A nanobody against ParB, mutation by mutation

We start with a nanobody of 119 residues, modelled against a largely helical surface of the protein ParB from Enterobacterales.

The target sequence is: MAGFVFCGVNTSHAADTYRVVRVLDGDTIEILVNARPARIRLADIDAPEKKQPFGQRSRQFLTSLVGGKEVSLSGDKHDRYGRILGRVFVKGRDNECMKYMEKTDLCTRAYYVNEEMVKAGLAWAYRYKGKVTSPNMEHLEIEARAERRGLWSAPAIEPWRWRQSTKG

The starting design is: QVQLVESGGGLVQAGGTLKLSCAASGSIISTYTLAWYRQAPGKQRELVASISSSGSTNYADSVKGRFTISKDNAENTLYLRMNSLKPEDTAVYYCKARWSGLSTEYTYWGQGTQVTVSS

This is the structural model for those sequences.
Amino acid sequence: MAGFVFCGVNTSHAADTYRVVRVLDGDTIEILVNARPARIRLADIDAPEKKQPFGQRSRQFLTSLVGGKEVSLSGDKHDRYGRILGRVFVKGRDNECMKYMEKTDLCTRAYYVNEEMVKAGLAWAYRYKGKVTSPNMEHLEIEARAERRGLWSAPAIEPWRWRQSTKG
Amino acid sequence: QVQLVESGGGLVQAGGTLKLSCAASGSIISTYTLAWYRQAPGKQRELVASISSSGSTNYADSVKGRFTISKDNAENTLYLRMNSLKPEDTAVYYCKARWSGLSTEYTYWGQGTQVTVSS
Repeated sequence: MAGFVFCGVNTSHAADTYRVVRVLDGDTIEILVNARPARIRLADIDAPEKKQPFGQRSRQFLTSLVGGKEVSLSGDKHDRYGRILGRVFVKGRDNECMKYMEKTDLCTRAYYVNEEMVKAGLAWAYRYKGKVTSPNMEHLEIEARAERRGLWSAPAIEPWRWRQSTKG
Repeated sequence: QVQLVESGGGLVQAGGTLKLSCAASGSIISTYTLAWYRQAPGKQRELVASISSSGSTNYADSVKGRFTISKDNAENTLYLRMNSLKPEDTAVYYCKARWSGLSTEYTYWGQGTQVTVSS
């Protein structure tokens, strides 16, 4: 027997979303959790460093996707530096749904932000000891490269090699 | 280059069955909205069926109940099973993949496969 206890208990937790207050670079955002800032590292991608070629474009693109918006997270693992590794999602209107369906009120979807960075050619698939951490991100990277998107429109240097070359 | 490759077309008698395949890269099959279109001689290309990345399907009225769109992410393939074929189903059939992000869109078309339904 369904009761009103279900409605009263669950309404405040139905959408675990967080406001993005800063975009630090192409793979790091700052959100508010209980009014306190927390830094989220976008899992499975590696964006150009801030001062690296395409670094500002990568940051600006991420800002256009999530800046000042509510996002949801999947995953609660931490990296070796204590940052939250997250798959980041933002809701928006699903224009493709509206083309095929006549039900405009129902045409919303979650956009997987980490994936959009790689698809646009504004981040690499992340690699640990030379191996990708997500085969799906590697496939998206290959697609972006084949289509010469963003980074792939010019000779590109990997962020991990950039970090090494600029030490000292 | 991203490629979509159709196969499985051919000549079939009315009432018959065909299964079309469209092979693509894994990211295309798993993350794009996928569709079959067809174009008969002298006519505009028309939507036959679509399947969203999450698996929601849509069909043209002329094929509902006869055609089934499906995909297999593990095999990186989109399918169209066509039952109870009619001469008016004769067309070149194309697969299409479309990805609509928040600020970007990408669209790919296959080269097509001929389906001919004889009476």

Residues are numbered sequentially along each chain, with no antibody numbering scheme. Every structure and effect we discuss is a computed prediction, plausible but untested by experiment.

The binder's CDR3 loop spreads across the site. Its Arg98 forms a salt bridge with target Glu96, Trp99 lies against Glu116 and Lys119, Leu102 rests on Leu65, Val90 and Tyr111, and Tyr106 and Tyr108 reach Arg149. From CDR1, Ser27 meets target His139 and Tyr32 hydrogen-bonds to Glu143. Each design that follows mutates the running best and is compared with it.

Ser100Ala + Ser103Lys, both in CDR3, leaves the binder with stronger predicted binding. Ser103 only grazes the target's Phe61, Ser64 and Leu65, whereas lysine settles against them, probably using its long hydrocarbon stem. Position 100 stays at the fringe, near target Arg109 and Tyr111. The lysine offers the more visible explanation, but we cannot divide the credit. Both mutations go into the running best.

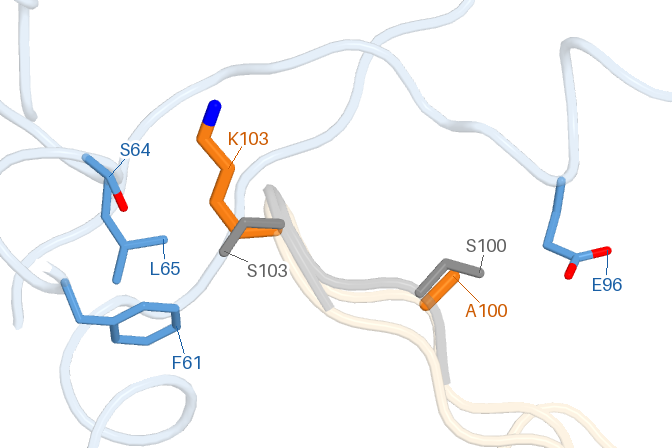
Ser103Lys + Ser100Ala near target Phe61, Ser64, Leu65 and Glu96, with old side chains in gray, new ones in orange and target residues in blue. In every panel, a dashed line is a polar contact in that particular model; the text counts only contacts that most of the models share.

If we introduce Tyr106Pro in CDR3, we see much looser predicted binding. The tyrosine lies against target Lys119 and Arg149, and with proline the model finds no reliable pose. Proline removes the aromatic ring and constrains the backbone, and either could matter. We keep the tyrosine.

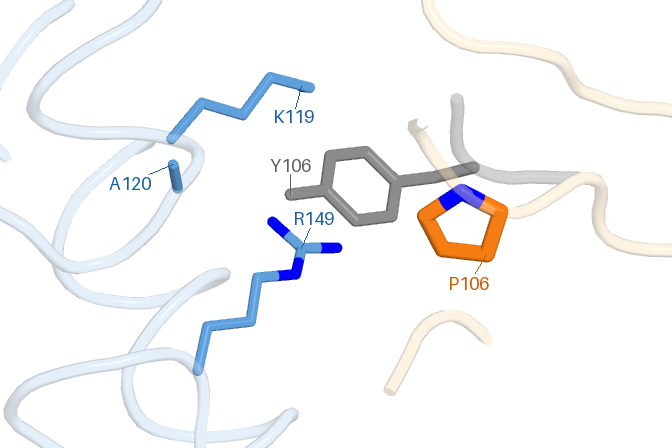
Tyr106Pro, laid onto the earlier design's pose, with target Lys119, Ala120 and Arg149.

Thr104Leu, also in CDR3, is predicted to have essentially no effect on binding. Threonine already touches target Phe61. Leucine keeps that contact and reaches Ala120, while binder Leu102 picks up a contact with Val90. The added hydrophobic contact brings no evident benefit, so threonine stays.

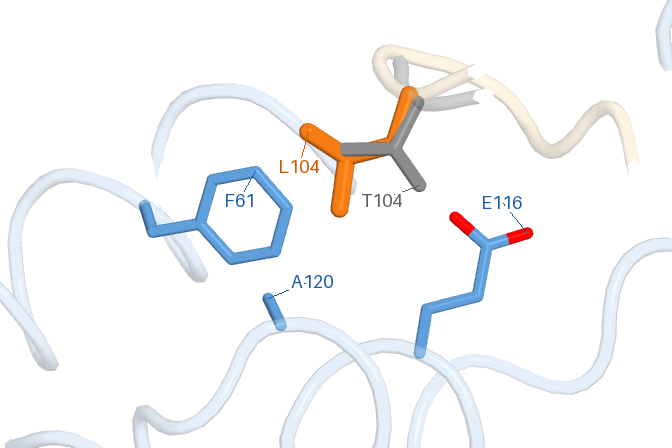
Thr104Leu with target Phe61, Glu116 and Ala120.

In silico, the Ile28Arg variant's affinity improves over the running best. In CDR1, isoleucine hardly reaches target Glu143, while the longer arginine lies against His139. Its neighbors adjust too: binder Ser27 now hydrogen-bonds to Glu143, and Tyr32 trades packing against Lys119 for a hydrogen bond to it. A positive charge may suit this glutamate-rich helix, although no salt bridge appears. We carry Arg28 forward.

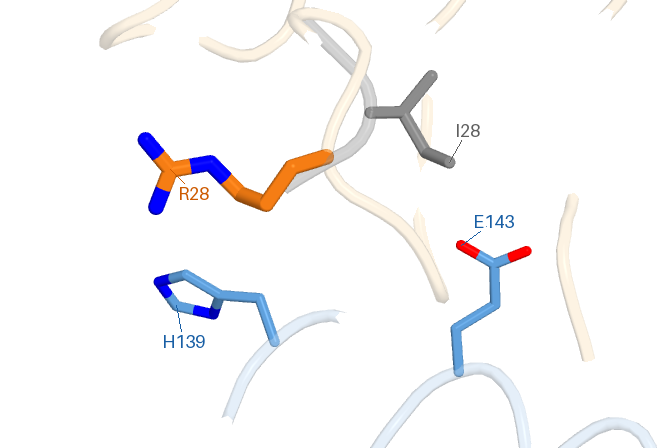
Ile28Arg with target His139 and Glu143.

Thr33Ile + Ser50Gly, in CDR1 and CDR2, leaves us with a far weaker binder in the prediction. Isoleucine presses against target Asn95 and Glu96, where threonine only brushed Glu96. Position 50, previously out of steady contact, now skims target Met98 and Met101. Meanwhile, binder Val2 and Tyr108 both lose contacts with Glu147. A greasy side chain against polar residues could be costly, as could a flexible glycine, but the pair does not tell us which. We take neither.

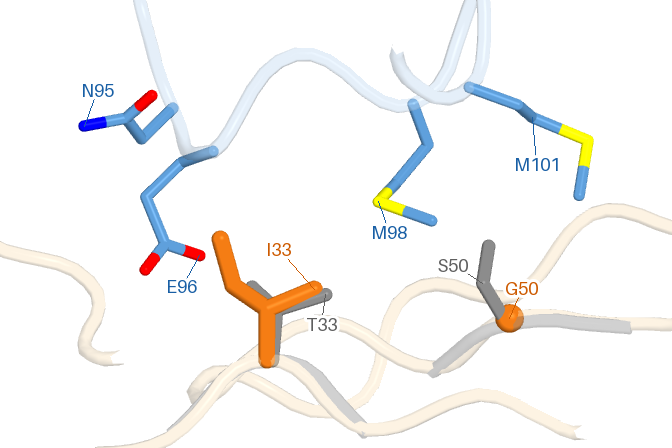
Thr33Ile + Ser50Gly, with the old binder laid onto the new pose, near target Asn95, Glu96, Met98 and Met101.

With Tyr32Leu + Asn58Lys, we see looser binding in the model. Tyr32 in CDR1 hydrogen-bonds to both target Lys119 and Glu143, whereas leucine has no polar group and only grazes Lys119. Binder Ser27 and Tyr108 also lose contacts along the Glu143 helix. In CDR2, position 58 touches target Tyr100 with either side chain. Losing the tyrosine is the likelier cause, though it is not isolated, and we drop both mutations.

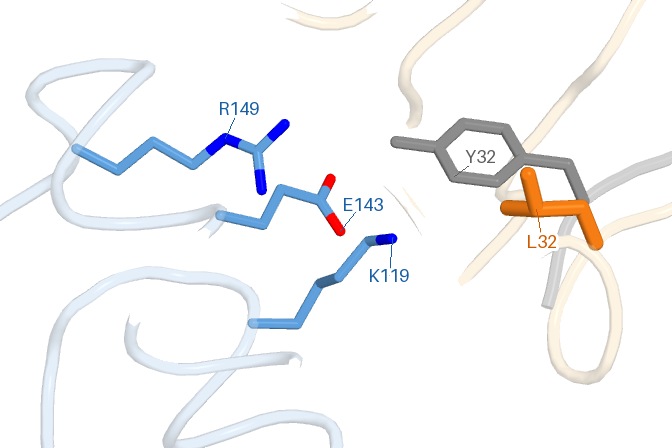
Tyr32Leu with target Lys119, Glu143 and Arg149.

For binding to the target, Tyr32Gln + Arg98Gly is predicted to be highly unfavorable. Glutamine is polar, yet it reproduces neither of the tyrosine's hydrogen bonds and scarcely meets Glu143. Binder Arg98, only lightly touching Asn95 and Glu96 in the running best, gives way to a glycine with no steady contact. Binder Thr33, Ala35 and Tyr37 now meet target Tyr100, suggesting a shifted pose. Either mutation could be responsible, and the running best stands.

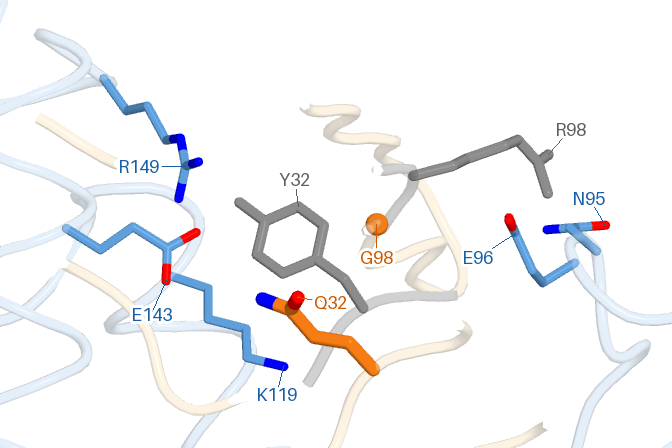
Tyr32Gln + Arg98Gly with target Asn95, Glu96, Lys119, Glu143 and Arg149.

The computed affinity of the Leu102Pro variant declines relative to the running best. This CDR3 leucine rests on target Leu65 and Tyr111, and its backbone hydrogen-bonds to Glu116. Proline touches all of these but loses the hydrogen bond. It has no backbone NH to donate and restricts the loop's shape, either of which may explain the decline. Leucine stays.

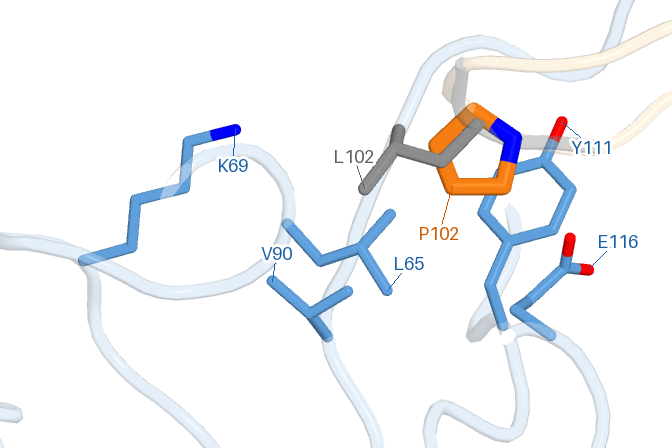
Leu102Pro with target Leu65, Lys69, Val90, Tyr111 and Glu116.

Tyr59Asn leaves the binder about equally good in the prediction. Neither side chain at this CDR2 position makes steady contact with the target, which fits the lack of effect. Binder Trp99 loses its packing against Glu116 without apparent cost. We do not adopt the mutation.

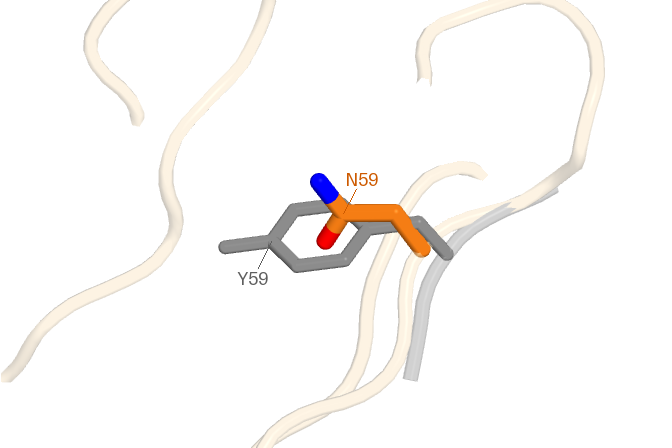
Tyr59Asn, with no target residue close enough to be drawn.

If we introduce Ser53Asn + Gly101Ser, predicted binding becomes far looser. No dependable pose emerges, so we can reason only from the old contacts. Ser53 in CDR2 has no steady partner, while Gly101 in CDR3 sits just within reach of target Asn95, Tyr111 and Glu116. A side chain there might crowd the target or disturb a turn that needs glycine, but the mutations are not tested separately. Both are set aside.

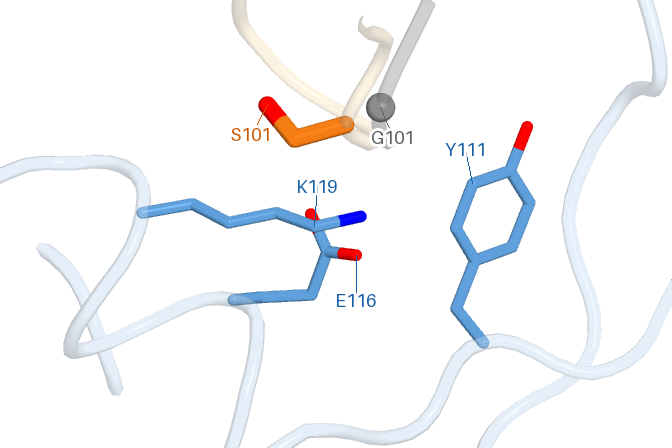
Gly101Ser with target Tyr111, Glu116 and Lys119.

Trp99Glu is computed to be very unfavorable for binding. The broad CDR3 tryptophan covers target Glu116 and Lys119, and the glutamate variant cannot be placed with confidence. Although glutamate could in principle pair with the lysine, it gives up the ring's surface and would bring a like charge toward Glu116. We keep the tryptophan.

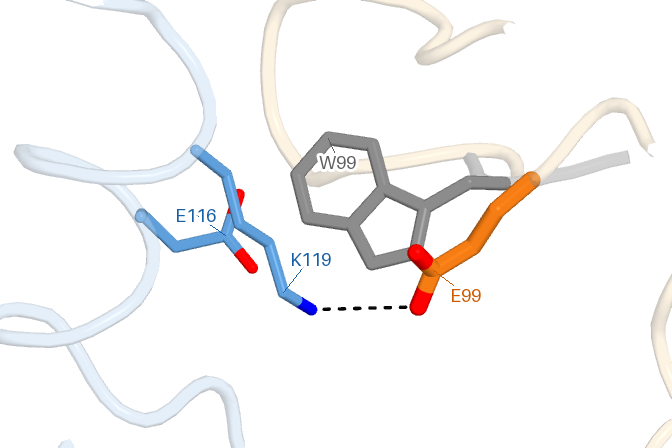
Trp99Glu with target Glu116 and Lys119.

In silico, the Gly26Phe variant's affinity rises above that of the running best. This CDR1 glycine makes only glancing contact with target Glu143, while phenylalanine lies on Ala146. Alanine's small side chain plausibly leaves room for a ring to settle on the helix. Binder Tyr108 loses its hydrogen bond to Glu147, so that bond appears dispensable. Phe26 joins the running best.

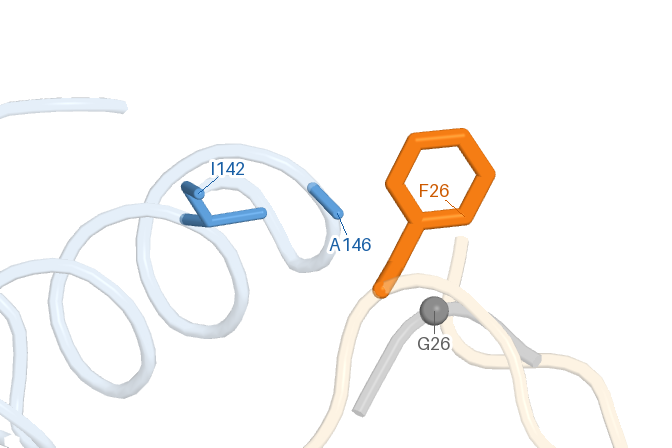
Gly26Phe with target Ile142 and Ala146.

Trp99Tyr + Leu102Pro leaves the binder with weaker predicted binding. Tyrosine keeps the tryptophan's packing against target Glu116 and Lys119 and adds hydrogen bonds to both, while binder Tyr32 loses its own bond to Lys119. Proline again touches Leu65, Tyr111 and Glu116. Leu102 no longer shows its backbone hydrogen bond in the running best, so losing that bond cannot be the explanation here. Since proline was already unfavorable alone, we cannot judge the tyrosine itself. Neither is kept.

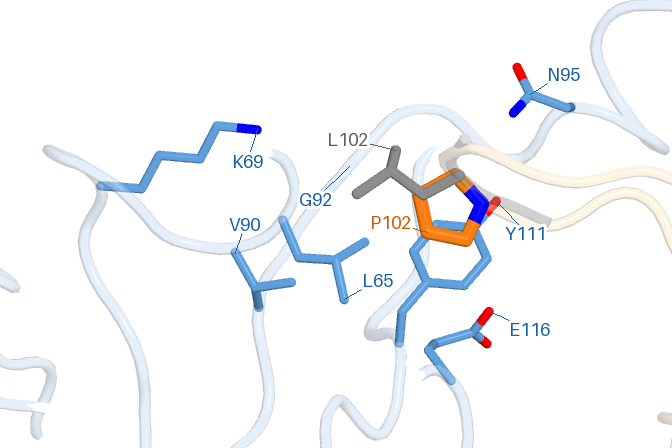
Leu102Pro with target Leu65, Val90, Tyr111, Glu116 and nearby residues.

With Tyr106Phe, we see looser modelled binding. The ring still lies against target Lys119 and Arg149, and binder Arg28 even gains a hydrogen bond to Asn136. The only chemical difference is the hydroxyl, which may suit these charged surroundings, but the contacts do not explain the decline. Tyrosine stays.

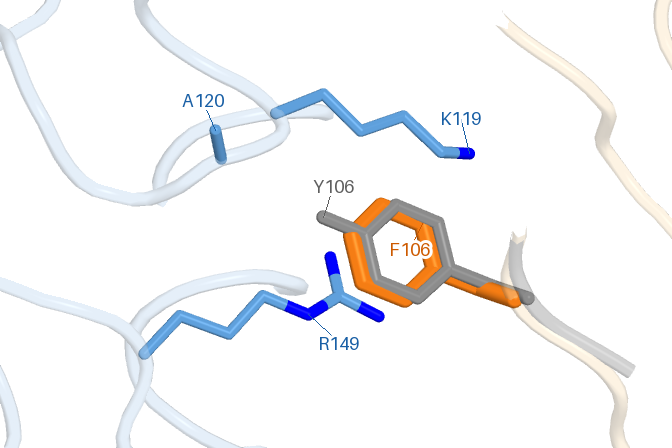
Tyr106Phe with target Lys119, Ala120 and Arg149.

Tyr106Ile is predicted to be unfavorable for binding. Isoleucine also reaches target Lys119 and Arg149, but it has neither a hydroxyl nor an aromatic face to offer these cations. Elsewhere, binder Gln1 and Phe26 let go of Ala146, and Ser27 moves its hydrogen bond from Glu143 to His139. New contacts from binder Arg28 and Tyr108 apparently do not compensate, so the running best is unchanged.

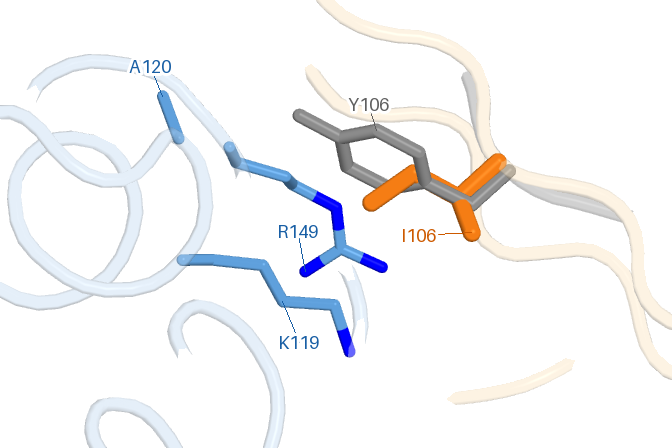
Tyr106Ile with target Lys119, Ala120 and Arg149.

The computed affinity of the Tyr106Gly variant falls far below the running best. Nothing remains of the side chain that covered target Lys119 and Arg149, and no convincing pose is found, so we keep tyrosine. Taken together, the variants here suggest that a bulky side chain holds the pose and that tyrosine suits the site best.

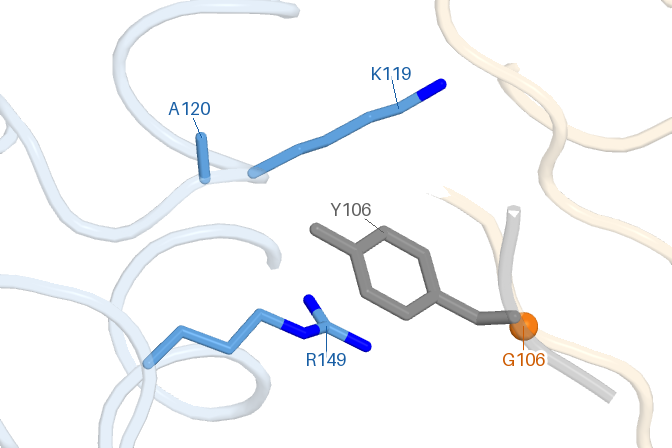
Tyr106Gly with target Lys119, Ala120 and Arg149.

The best design overall is therefore Gly26Phe + Ile28Arg + Ser100Ala + Ser103Lys. It is predicted to bind far better than the start, with a confidently modelled interface.

Its sequence is: QVQLVESGGGLVQAGGTLKLSCAASFSRISTYTLAWYRQAPGKQRELVASISSSGSTNYADSVKGRFTISKDNAENTLYLRMNSLKPEDTAVYYCKARWAGLKTEYTYWGQGTQVTVSS

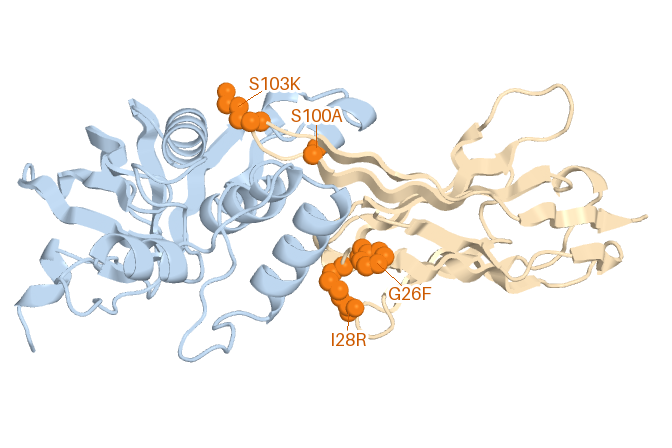
The whole final complex, with the target in pale blue, the binder in pale orange and the side chains that differ from the start as orange spheres.

So what does this target want? The predictions favor aromatic side chains around its Lys119: binder Trp99 over Glu116 and Lys119, Tyr106 against Lys119 and Arg149, and probably Tyr32 bridging Lys119 and Glu143. They favor leucine at binder position 102, on target Leu65 and Tyr111, with Arg98 retained opposite Glu96.

The predicted gains come where a side chain that scarcely reaches the target gives way to a longer one: Phe26 on target Ala146, Arg28 on His139 and, in company with Ala100, Lys103 on Phe61, Ser64 and Leu65. Binder positions 59 and 104 tolerate the replacements tried.

The predictions argue against proline at 102, glutamate at 99 and every tested replacement of Tyr106. More tentatively, because these were changed only in pairs, they favor leaving binder Thr33, Ser50 and Gly101 alone. Added contacts do not guarantee better predicted binding, and the designs that fare best extend the interface while keeping its aromatic center.